# Mutating a nanobody against a Microcystis PIN domain protein

The target was a PIN domain-containing protein from Microcystis.

Target sequence: MKVVIDTNILVSAILKGRLPRTVIQFVIESNKIEWIVSETILTEYKDVVSRPKFKLSEGVIREWYRIFDTVPRLIDVHSTVDFPRDRSDAKFLACVMTSDADFLITGDKDFEEVDNLGSTTIISASEFKALVIDPVADEES

Starting nanobody, numbered sequentially along the chain like the target: QLQLVESGGGLVQAGGSMRLSCAASRNVLPIAWGWHRQAPGKQRELVAKIFFDAPRYADSVKGRFTISRDNTKNTVYLQMNSLKVEDTAVYYCAALVVDERRWYWGQGTQVTVSS

In silico complex, binder last:
């Protein structure tokens, strides 16, 4: 199962959002989930956790960097997908199209208005928990 | 190989307190830690888990137990207060190794709560 994660889910997990944290933790722990990133997405993840406004300690930032360098699968995104280059979400759409991801996990309603990105399902943190996490948690100890 | 070394178990009277500790044998900086327990004749159950600074607890221990971590010591703690006889179990430490995407387990420490 291939997933692309919107940076906003990561931001919500940093801000102690219960559902975003559950999703991120599950993706890190599961060997059946491929967390897909591009270089642009990975750079944005690292930038976000380093922002002073989140007041993360150097140790916590280093833990996030270790996750980002270890867990996700980095792909080459060469695509010129049919999205405006300067829209902030274009990097996630390009990554989804290049990887044939099963899910794009986001809380952004603008993505929800973009129906049918090929085979990719646009899904919220709460929906992903209900459809993917909760069934697996019932079968695993 | 990573080894988790538990300490702090033993005998305690009901209503008492106890602190468990668990240290990783090498500097792997786990992002998540857990405490599980297994009472005689029961299956192993989650007691507490901590992901970064976000703890979660089993309902049976909420308000009595506190999980914490010290990244500088590569150690997780379980503070157990208001202990009950039903808390009697072998307690297992667990740590998530990021690059292997799997949990490592300690050998367990016995906690016995007497009335």
């Amino acid at each position: 199962m291939k997933v692309v994660i919107d940076t906003n889910i990561l931001v919500s997990a940093i801000l102690k959002g219960r559902l975003p944290r559950t999703v991120i933790q599950f993706v890190i722990e599961s060997n059946k989930i491929e967390w897909i990133v591009s270089e642009t997405i990975l750079t944005e993840y690292k930038d976000v956790v380093s922002r002073p406004k989140f007041k993360l300690s150097e140790g916590v930032i280093r833990e996030w960097y270790r996750i980002f360098d270890t867990v996700p699968r980095l792909i080459d995104v060469h695509s010129t997908v049919d999205f405006p280059r300067d829209r902030s979400d274009a990097k996630f759409l390009a990554c989804v199209m290049t990887s044939d991801a099963d899910f794009l996990i986001t809380g952004d309603k603008d993505f929800e208005e973009v129906d049918n990105l090929g085979s990719t399902t646009i899904i919220s943190a709460s929906e992903f928990k209900a459809l993917v996490i909760d069934p697996v948690a019932d079968e695993e100890s | 190989q990573l080894q988790l070394v538990e300490s702090g178990g033993g005998l305690v009277q009901a209503g008492g307190s106890m602190r468990l500790s668990c240290a990783a044998s090498r500097n792997v900086l786990p992002i998540a830690w857990g405490w599980h327990r297994q009472a005689p004749g029961k299956q192993r159950e989650l007691v507490a888990k901590i992901f970064f600074d976000a703890p979660r607890y089993a309902d049976s221990v909420k308000g009595r137990f506190t999980i914490s971590r010290d990244n500088t010591k590569n150690t997780v703690y379980l503070q157990m207060n208001s202990l009950k006889v039903e808390d009697t179990a072998v307690y297992y430490c667990a740590a998530l190794v990021v690059d292997e995407r799997r949990w490592y387990w300690g050998q367990g420490t016995q906690v016995t709560v007497s009335s």

The structures and binding effects described here may be plausible, but all were computed rather than measured.

## Trial 1: L29->P and D53->N

Pairing L29->P in CDR1 with D53->N in CDR2 left predicted binding about the same. Where leucine had only grazed target R66, proline made a backbone hydrogen bond to it. Asparagine gave up the aspartate's salt bridges to target K16 and R21. Either gains offset losses or those bridges were worth little. The starting nanobody remained the working design.

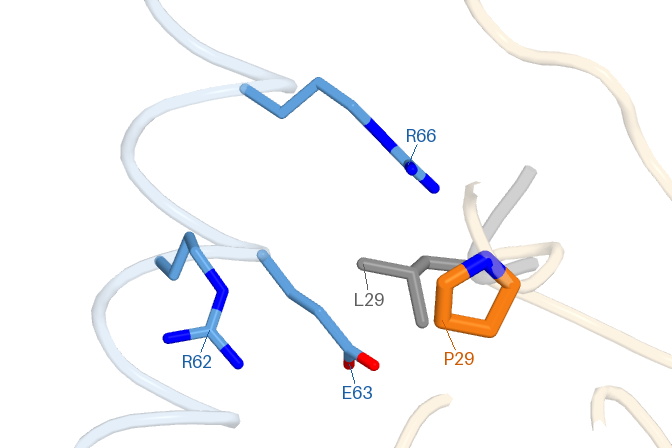
L29->P beside target R62, E63 and R66, with the old side chain in gray, the new one in orange and target residues in blue. Each close-up shows one of several predicted models, with close polar atoms joined by dashes; the text goes by what most predictions agree on, which may be fewer bonds.

## Trial 2: I31->V and F51->G

With I31->V in CDR1 and F51->G in CDR2, computed binding went down. Binder I31 had rested against target I28, E63 and I67, and binder F51 against target Q25 and I28. The variant could not be placed reliably, so its contacts are unknown. Both mutations removed nonpolar surface near target I28, a likely cost, and neither was kept.

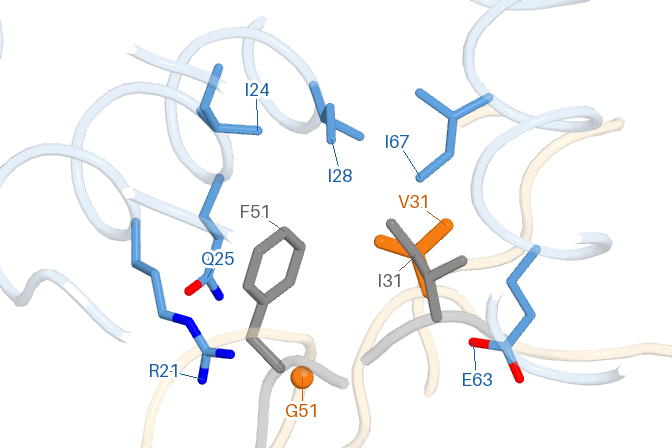
I31->V and F51->G laid onto the earlier design's pose, near target Q25, I28, E63 and I67.

## Trial 3: V98->F

The CDR3 mutation V98->F was predicted to weaken binding greatly. Valine had made a hydrophobic contact with I67 on a target helix. No trustworthy pose emerged for the variant, but a large, rigid ring may simply have been a poor fit there. The working design stayed as it was.

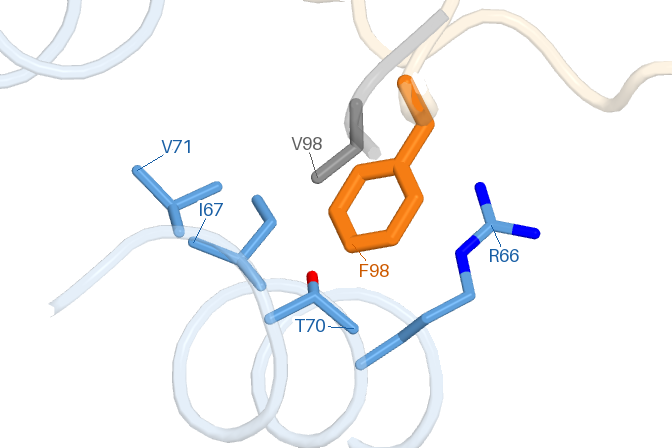
V98->F with target R66, I67, T70 and V71.

## Trial 4: F52->L and V98->L

The variant carrying F52->L in CDR2 and V98->L in CDR3 far outperformed the working design in silico, and replaced it. Binder L52 kept the ring's contacts with target E63, W64 and I67 but let go of V60. Binder L98 reached beyond target I67 to R66, T70 and V71. Nearby, binder F51 picked up target W64, while binder D53 met target V60 and lost its salt bridge to K16.

Leucine is longer than valine and more flexible than phenylalanine, which may suit position 98, though the gain cannot be assigned to either mutation alone.

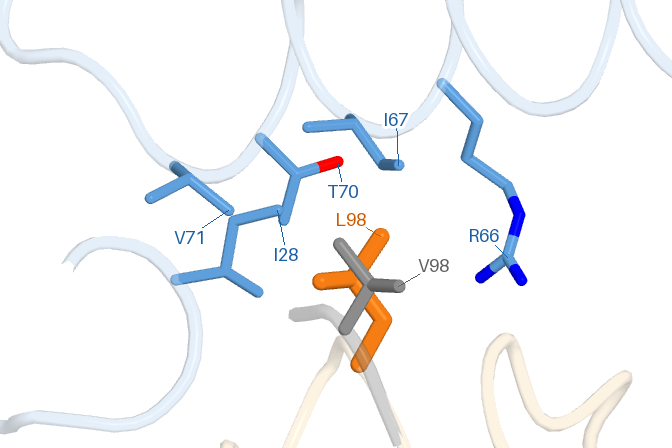
V98->L among target I28, R66, I67, T70 and V71.

## Trial 5: R101->N

After R101->N in CDR3, predicted binding was much weaker, and the mutation was dropped. In this comparison arginine only brushed target I28, E29 and V71, and asparagine brushed I28 alone. So small a change in contacts does not explain so large a loss.

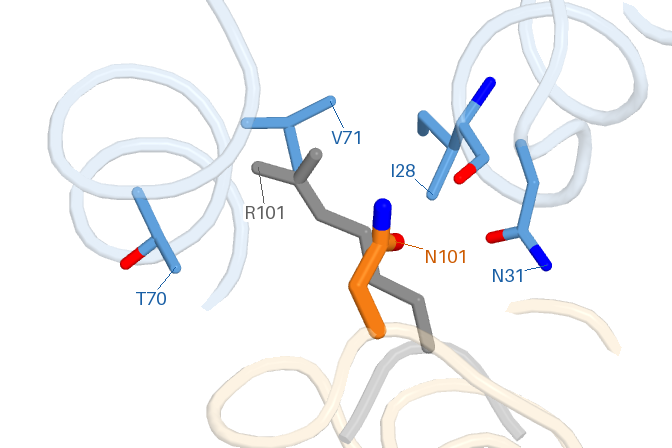
R101->N near target I28, N31, T70 and V71.

## Trial 6: F51->G and A54->Y

Combining F51->G and A54->Y in CDR2 sent computed binding sharply down. Binder F51 had covered target Q25, I28 and W64, and binder A54 had sat against target R21. The variant's pose was uncertain. Glycine removes the ring and loosens the backbone, while tyrosine adds bulk where a methyl group had fitted, so either could be responsible. Both were discarded.

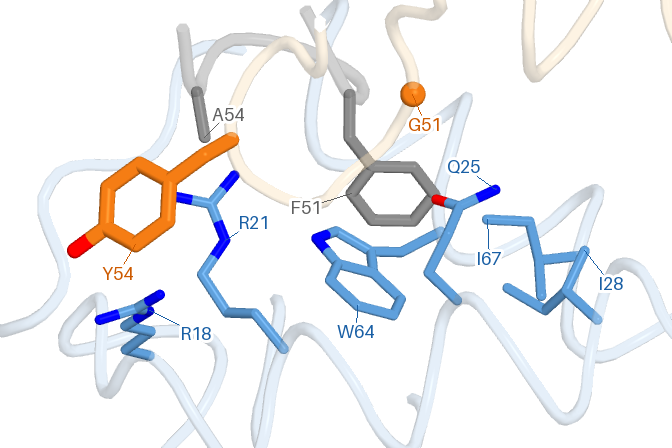
F51->G and A54->Y with target R18, R21, Q25, I28 and W64.

## Trial 7: L96->F

In CDR3, L96->F was predicted to strengthen binding, and it joined the working design. Leucine had touched target E29, and phenylalanine reached I28 as well, although binder L98 lost touch with target V71. The broader ring probably covered this part of the target helix more fully, but its contact with I28 did not appear in every model.

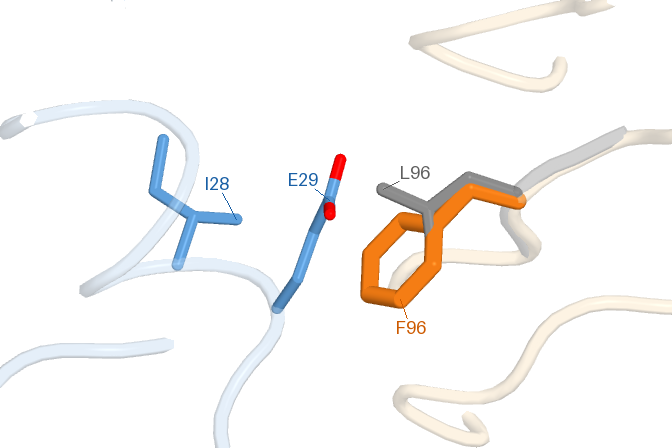
L96->F beside target I28 and E29.

## Trial 8: I31->E and L98->E

Together, I31->E in CDR1 and L98->E in CDR3 were expected to hurt binding badly. Both original side chains had leaned on target I67, with the leucine also meeting target R66 and T70. The variant had no dependable pose. Burying carboxylates against a hydrophobic residue means stripping away their water, a cost that nearby target R66 presumably could not repay. Neither mutation was carried forward.

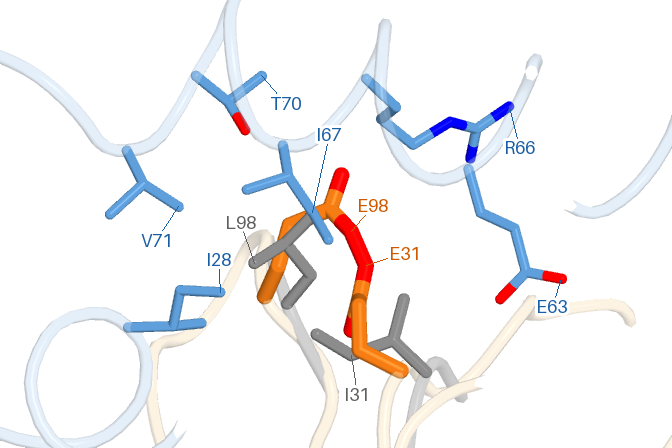
I31->E and L98->E around target I28, E63, R66, I67 and T70.

## Trial 9: F96->Y

Adding a hydroxyl through F96->Y made little difference to computed binding. Tyrosine stayed against target E29 and hydrogen-bonded to the backbone of I28. Elsewhere, binder N71 gained a hydrogen bond to target E63, and binder K49 lost a salt bridge to target E29. Either aromatic ring seemed acceptable, and the working design kept F96.

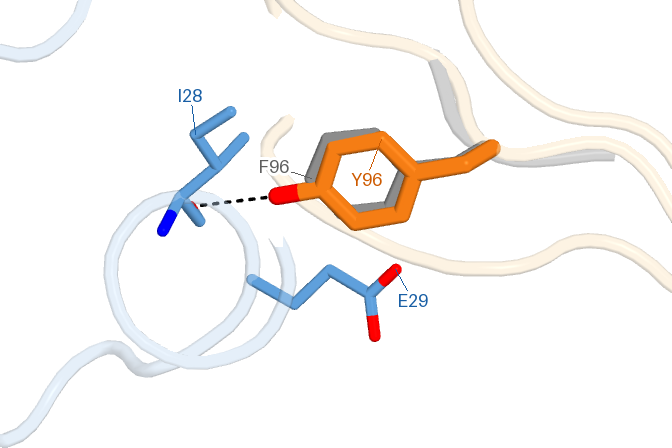
F96->Y next to target I28 and E29.

## Trial 10: I31->Y

The CDR1 variant I31->Y underperformed heavily in silico and was set aside. Tyrosine retained isoleucine's contact with target I67, added one with I28 and hydrogen-bonded to E29. Other binder residues gained contacts too, so the contacts do not account for the result. The ring may have strained a site better suited to a compact side chain.

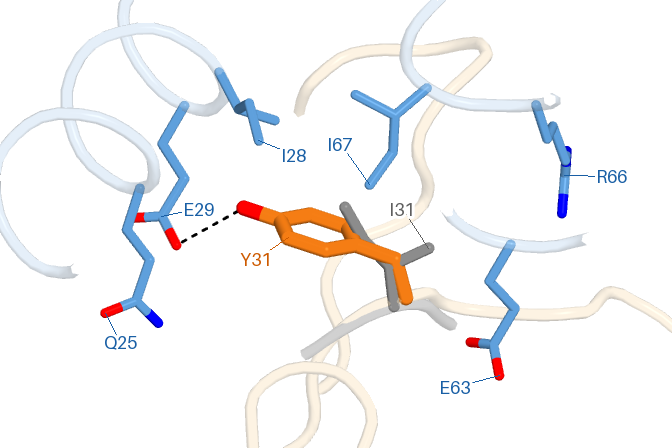
I31->Y among target I28, E29, E63 and I67.

## Trial 11: R56->E and W103->Y

With R56->E in CDR2 and W103->Y in CDR3, computed binding went up, and both entered the working design. Binder R56 had hydrogen-bonded to target T22 but held its positive charge close to target R18. Glutamate replaced that likely repulsion with salt bridges to target R18 and R21.

Binder Y103 preserved tryptophan's contact with target E29 and added a hydrogen bond to it, while binder K49 lost its salt bridge there. Both mutations made chemical sense, but this trial did not separate their effects.

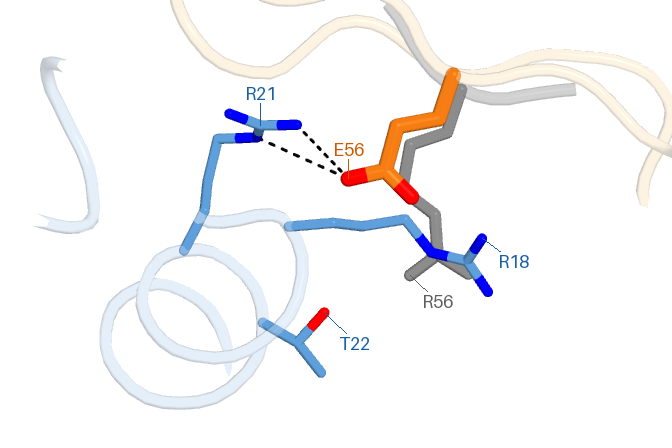
R56->E with target R18, R21 and T22.

## Trial 12: R101->M and Y103->K

The CDR3 pair R101->M and Y103->K performed about as well as the working design in silico and was not adopted. Arginine, here hydrogen-bonded to the backbone of target I28 and S30, gave way to a methionine that only skimmed I28 and V71. Lysine lost tyrosine's hold on target E29 and found no lasting partner. Those hydrogen bonds therefore looked dispensable, at least in this combination.

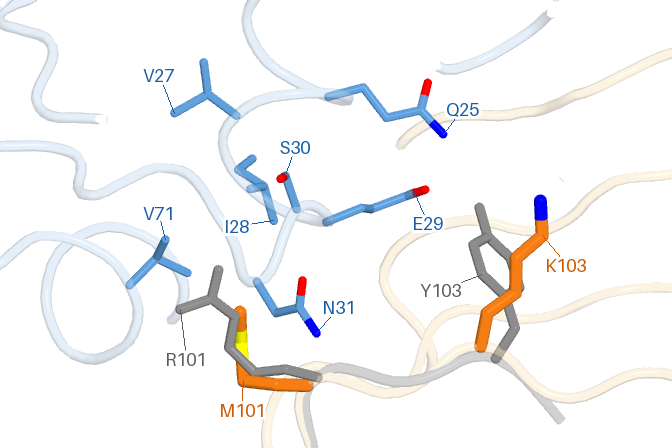
R101->M and Y103->K near target I28, E29, S30 and V71.

## Trial 13: L29->F and E100->D

Introducing L29->F in CDR1 and E100->D in CDR3 was expected neither to help nor to hurt. Binder position 29 exchanged a backbone hydrogen bond to target R66 for packing against E63 and R66. Neither acidic side chain at binder position 100 engaged the target consistently. The extra packing apparently offered little, and the working design was unchanged.

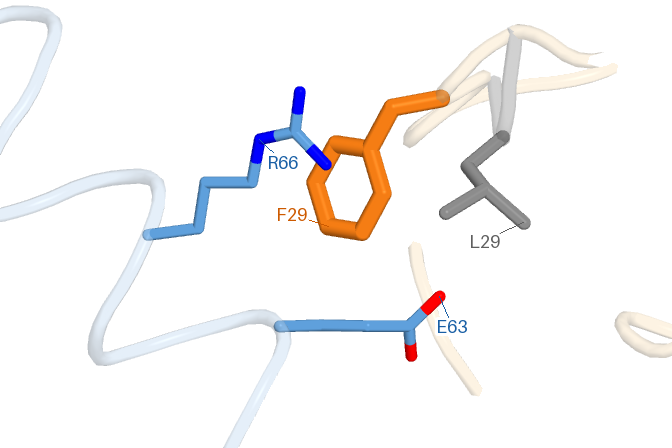
L29->F beside target E63 and R66.

## Trial 14: L52->K

The CDR2 mutation L52->K made predicted binding far weaker. Leucine had nestled against target E63, W64 and I67. The variant took a different pose, with lysine lying against target I28 and hydrogen-bonding to its backbone. The largely nonpolar site probably could not accommodate a charge, even with target E63 close by. Leucine was retained.

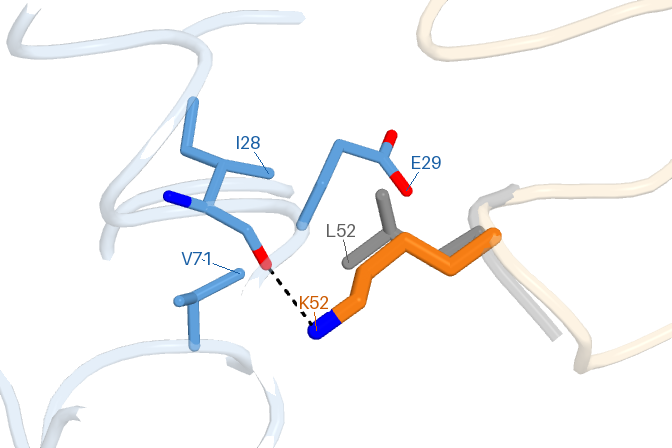
L52->K with the old binder laid onto the new pose, near target I28, E29 and V71.

## Trial 15: L29->W and E56->T

Under L29->W in CDR1 and E56->T in CDR2, computed binding held roughly steady. Tryptophan kept the backbone hydrogen bond to target R66 and added contact with E63. Threonine traded the salt bridges to target R18 and R21 for a hydrogen bond to R21. Avoiding a positive charge at binder position 56 may matter more than supplying a negative one, unless tryptophan masked a loss. Neither mutation was kept.

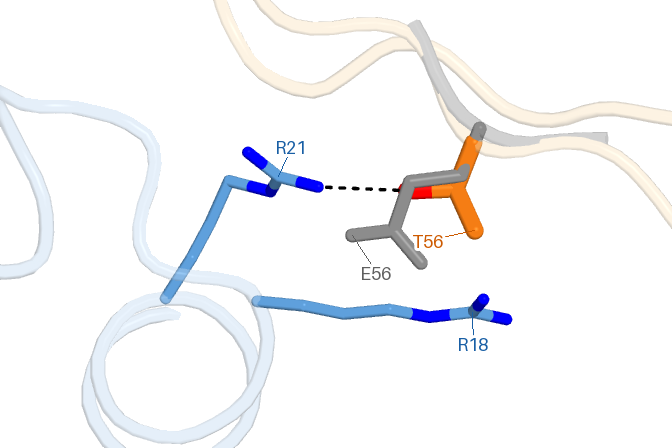
E56->T beside target R18 and R21.

## Trial 16: F51->N and F96->Y

Making F51->N in CDR2 alongside F96->Y in CDR3 was predicted to weaken binding severely, and the pair was dropped. Binder F51 had spanned target R21, Q25, I28 and W64. Asparagine kept Q25 and made a backbone hydrogen bond to R21, but lost the hydrophobic I28 and W64. Binder Y96 still met target E29. Because F96->Y alone had been neutral in trial 9, losing the ring at position 51 was the likelier cause.

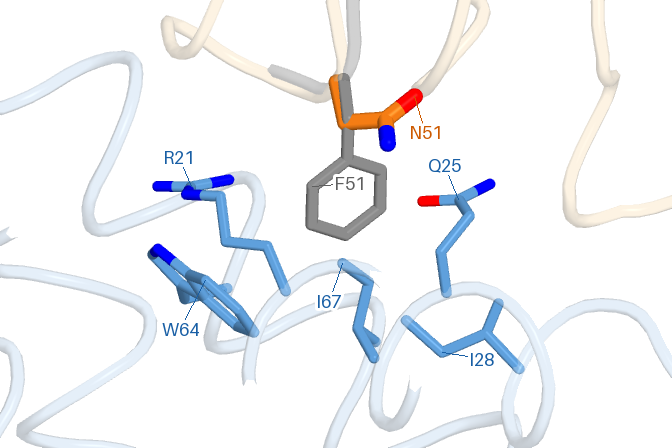
F51->N among target R21, Q25, I28, W64 and I67.

## Trial 17: F51->H and E56->R

The CDR2 combination of F51->H and E56->R underperformed in silico and was not kept. Of phenylalanine's target partners, histidine held only Q25. Arginine forfeited the salt bridges to target R18 and R21 and made just glancing contact with T22 and Q25, though binder K49 regained its bridge to target E29. A smaller, more polar ring and a positive charge near the target's arginines could each have contributed.

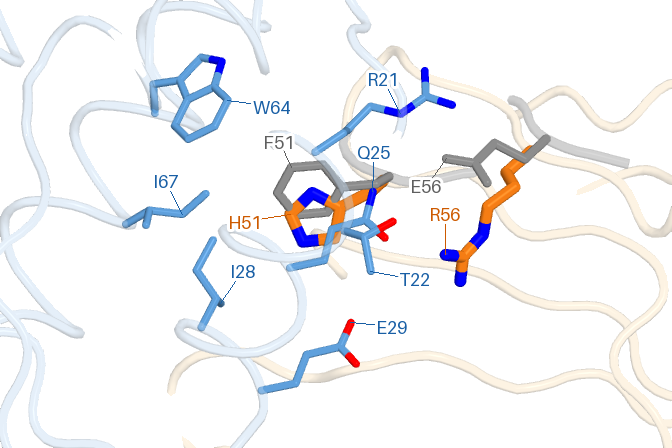
F51->H and E56->R with target R21, T22, Q25, I28 and W64.

## Trial 18: L29->F and R101->P

With L29->F in CDR1 and R101->P in CDR3, predicted binding was essentially unchanged, and the working design stood. Phenylalanine lay against target E63, R66 and I67 in place of the backbone hydrogen bond to R66. Proline lost arginine's hydrogen bonds to the backbone of target I28 and S30, and binder L98 slipped away from target R66. As in trial 12, arginine seemed replaceable, so the loss in trial 5 may have been specific to asparagine or to that earlier design.

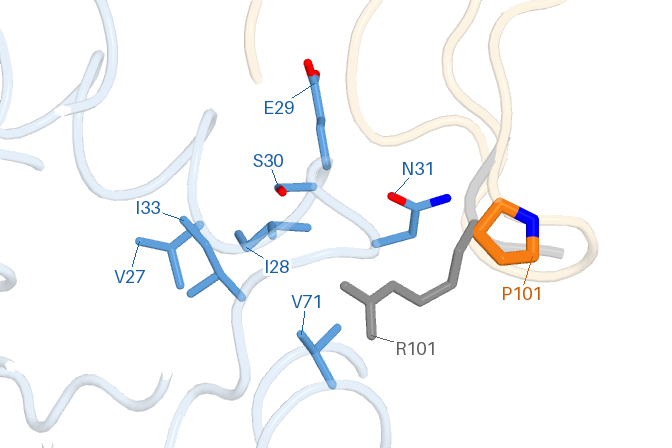
R101->P near target V27, I28, E29, S30 and I33.

## What this target wants from a binder

The best design overall came from trial 11 and carried F52->L, R56->E, L96->F, V98->L and W103->Y. Its predicted binding was far stronger than the starting nanobody's, and its interface was modelled with confidence.

Final sequence: QLQLVESGGGLVQAGGSMRLSCAASRNVLPIAWGWHRQAPGKQRELVAKIFLDAPEYADSVKGRFTISRDNTKNTVYLQMNSLKVEDTAVYYCAAFVLDERRYYWGQGTQVTVSS

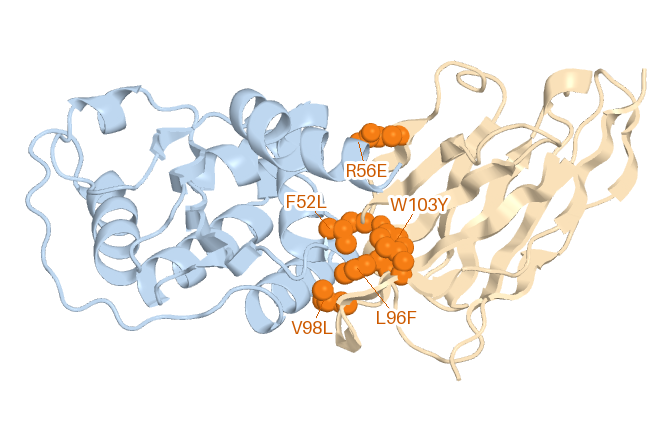
The whole final complex, with the target in pale blue, the binder in pale orange and side chains that differ from the start as orange spheres.

Above all, the predictions favor well-fitted hydrophobic side chains over the helical surface formed by target I28, W64 and I67. On the binder, that means a compact isoleucine at 31, a nonpolar aromatic ring at 51 and leucines at 52 and 98. Variants did worse when they put charge into this group, made position 51 smaller or more polar, or placed a ring at 31 or 98.

Around that core, the predictions favor phenylalanine or tyrosine at binder position 96, against target E29. Position 56 faces target R18 and R21 and appears to suit glutamate, or perhaps a neutral polar residue, better than arginine. Binder Y103 offers target E29 a hydrogen bond, though it did not look essential.

Binder position 29 accepted varied side chains in paired mutations, and position 101 likewise tolerated methionine and proline, although asparagine there is best avoided. Extra contacts alone did not reliably improve computed binding, which seemed to depend most on the size and nonpolar character of the core side chains.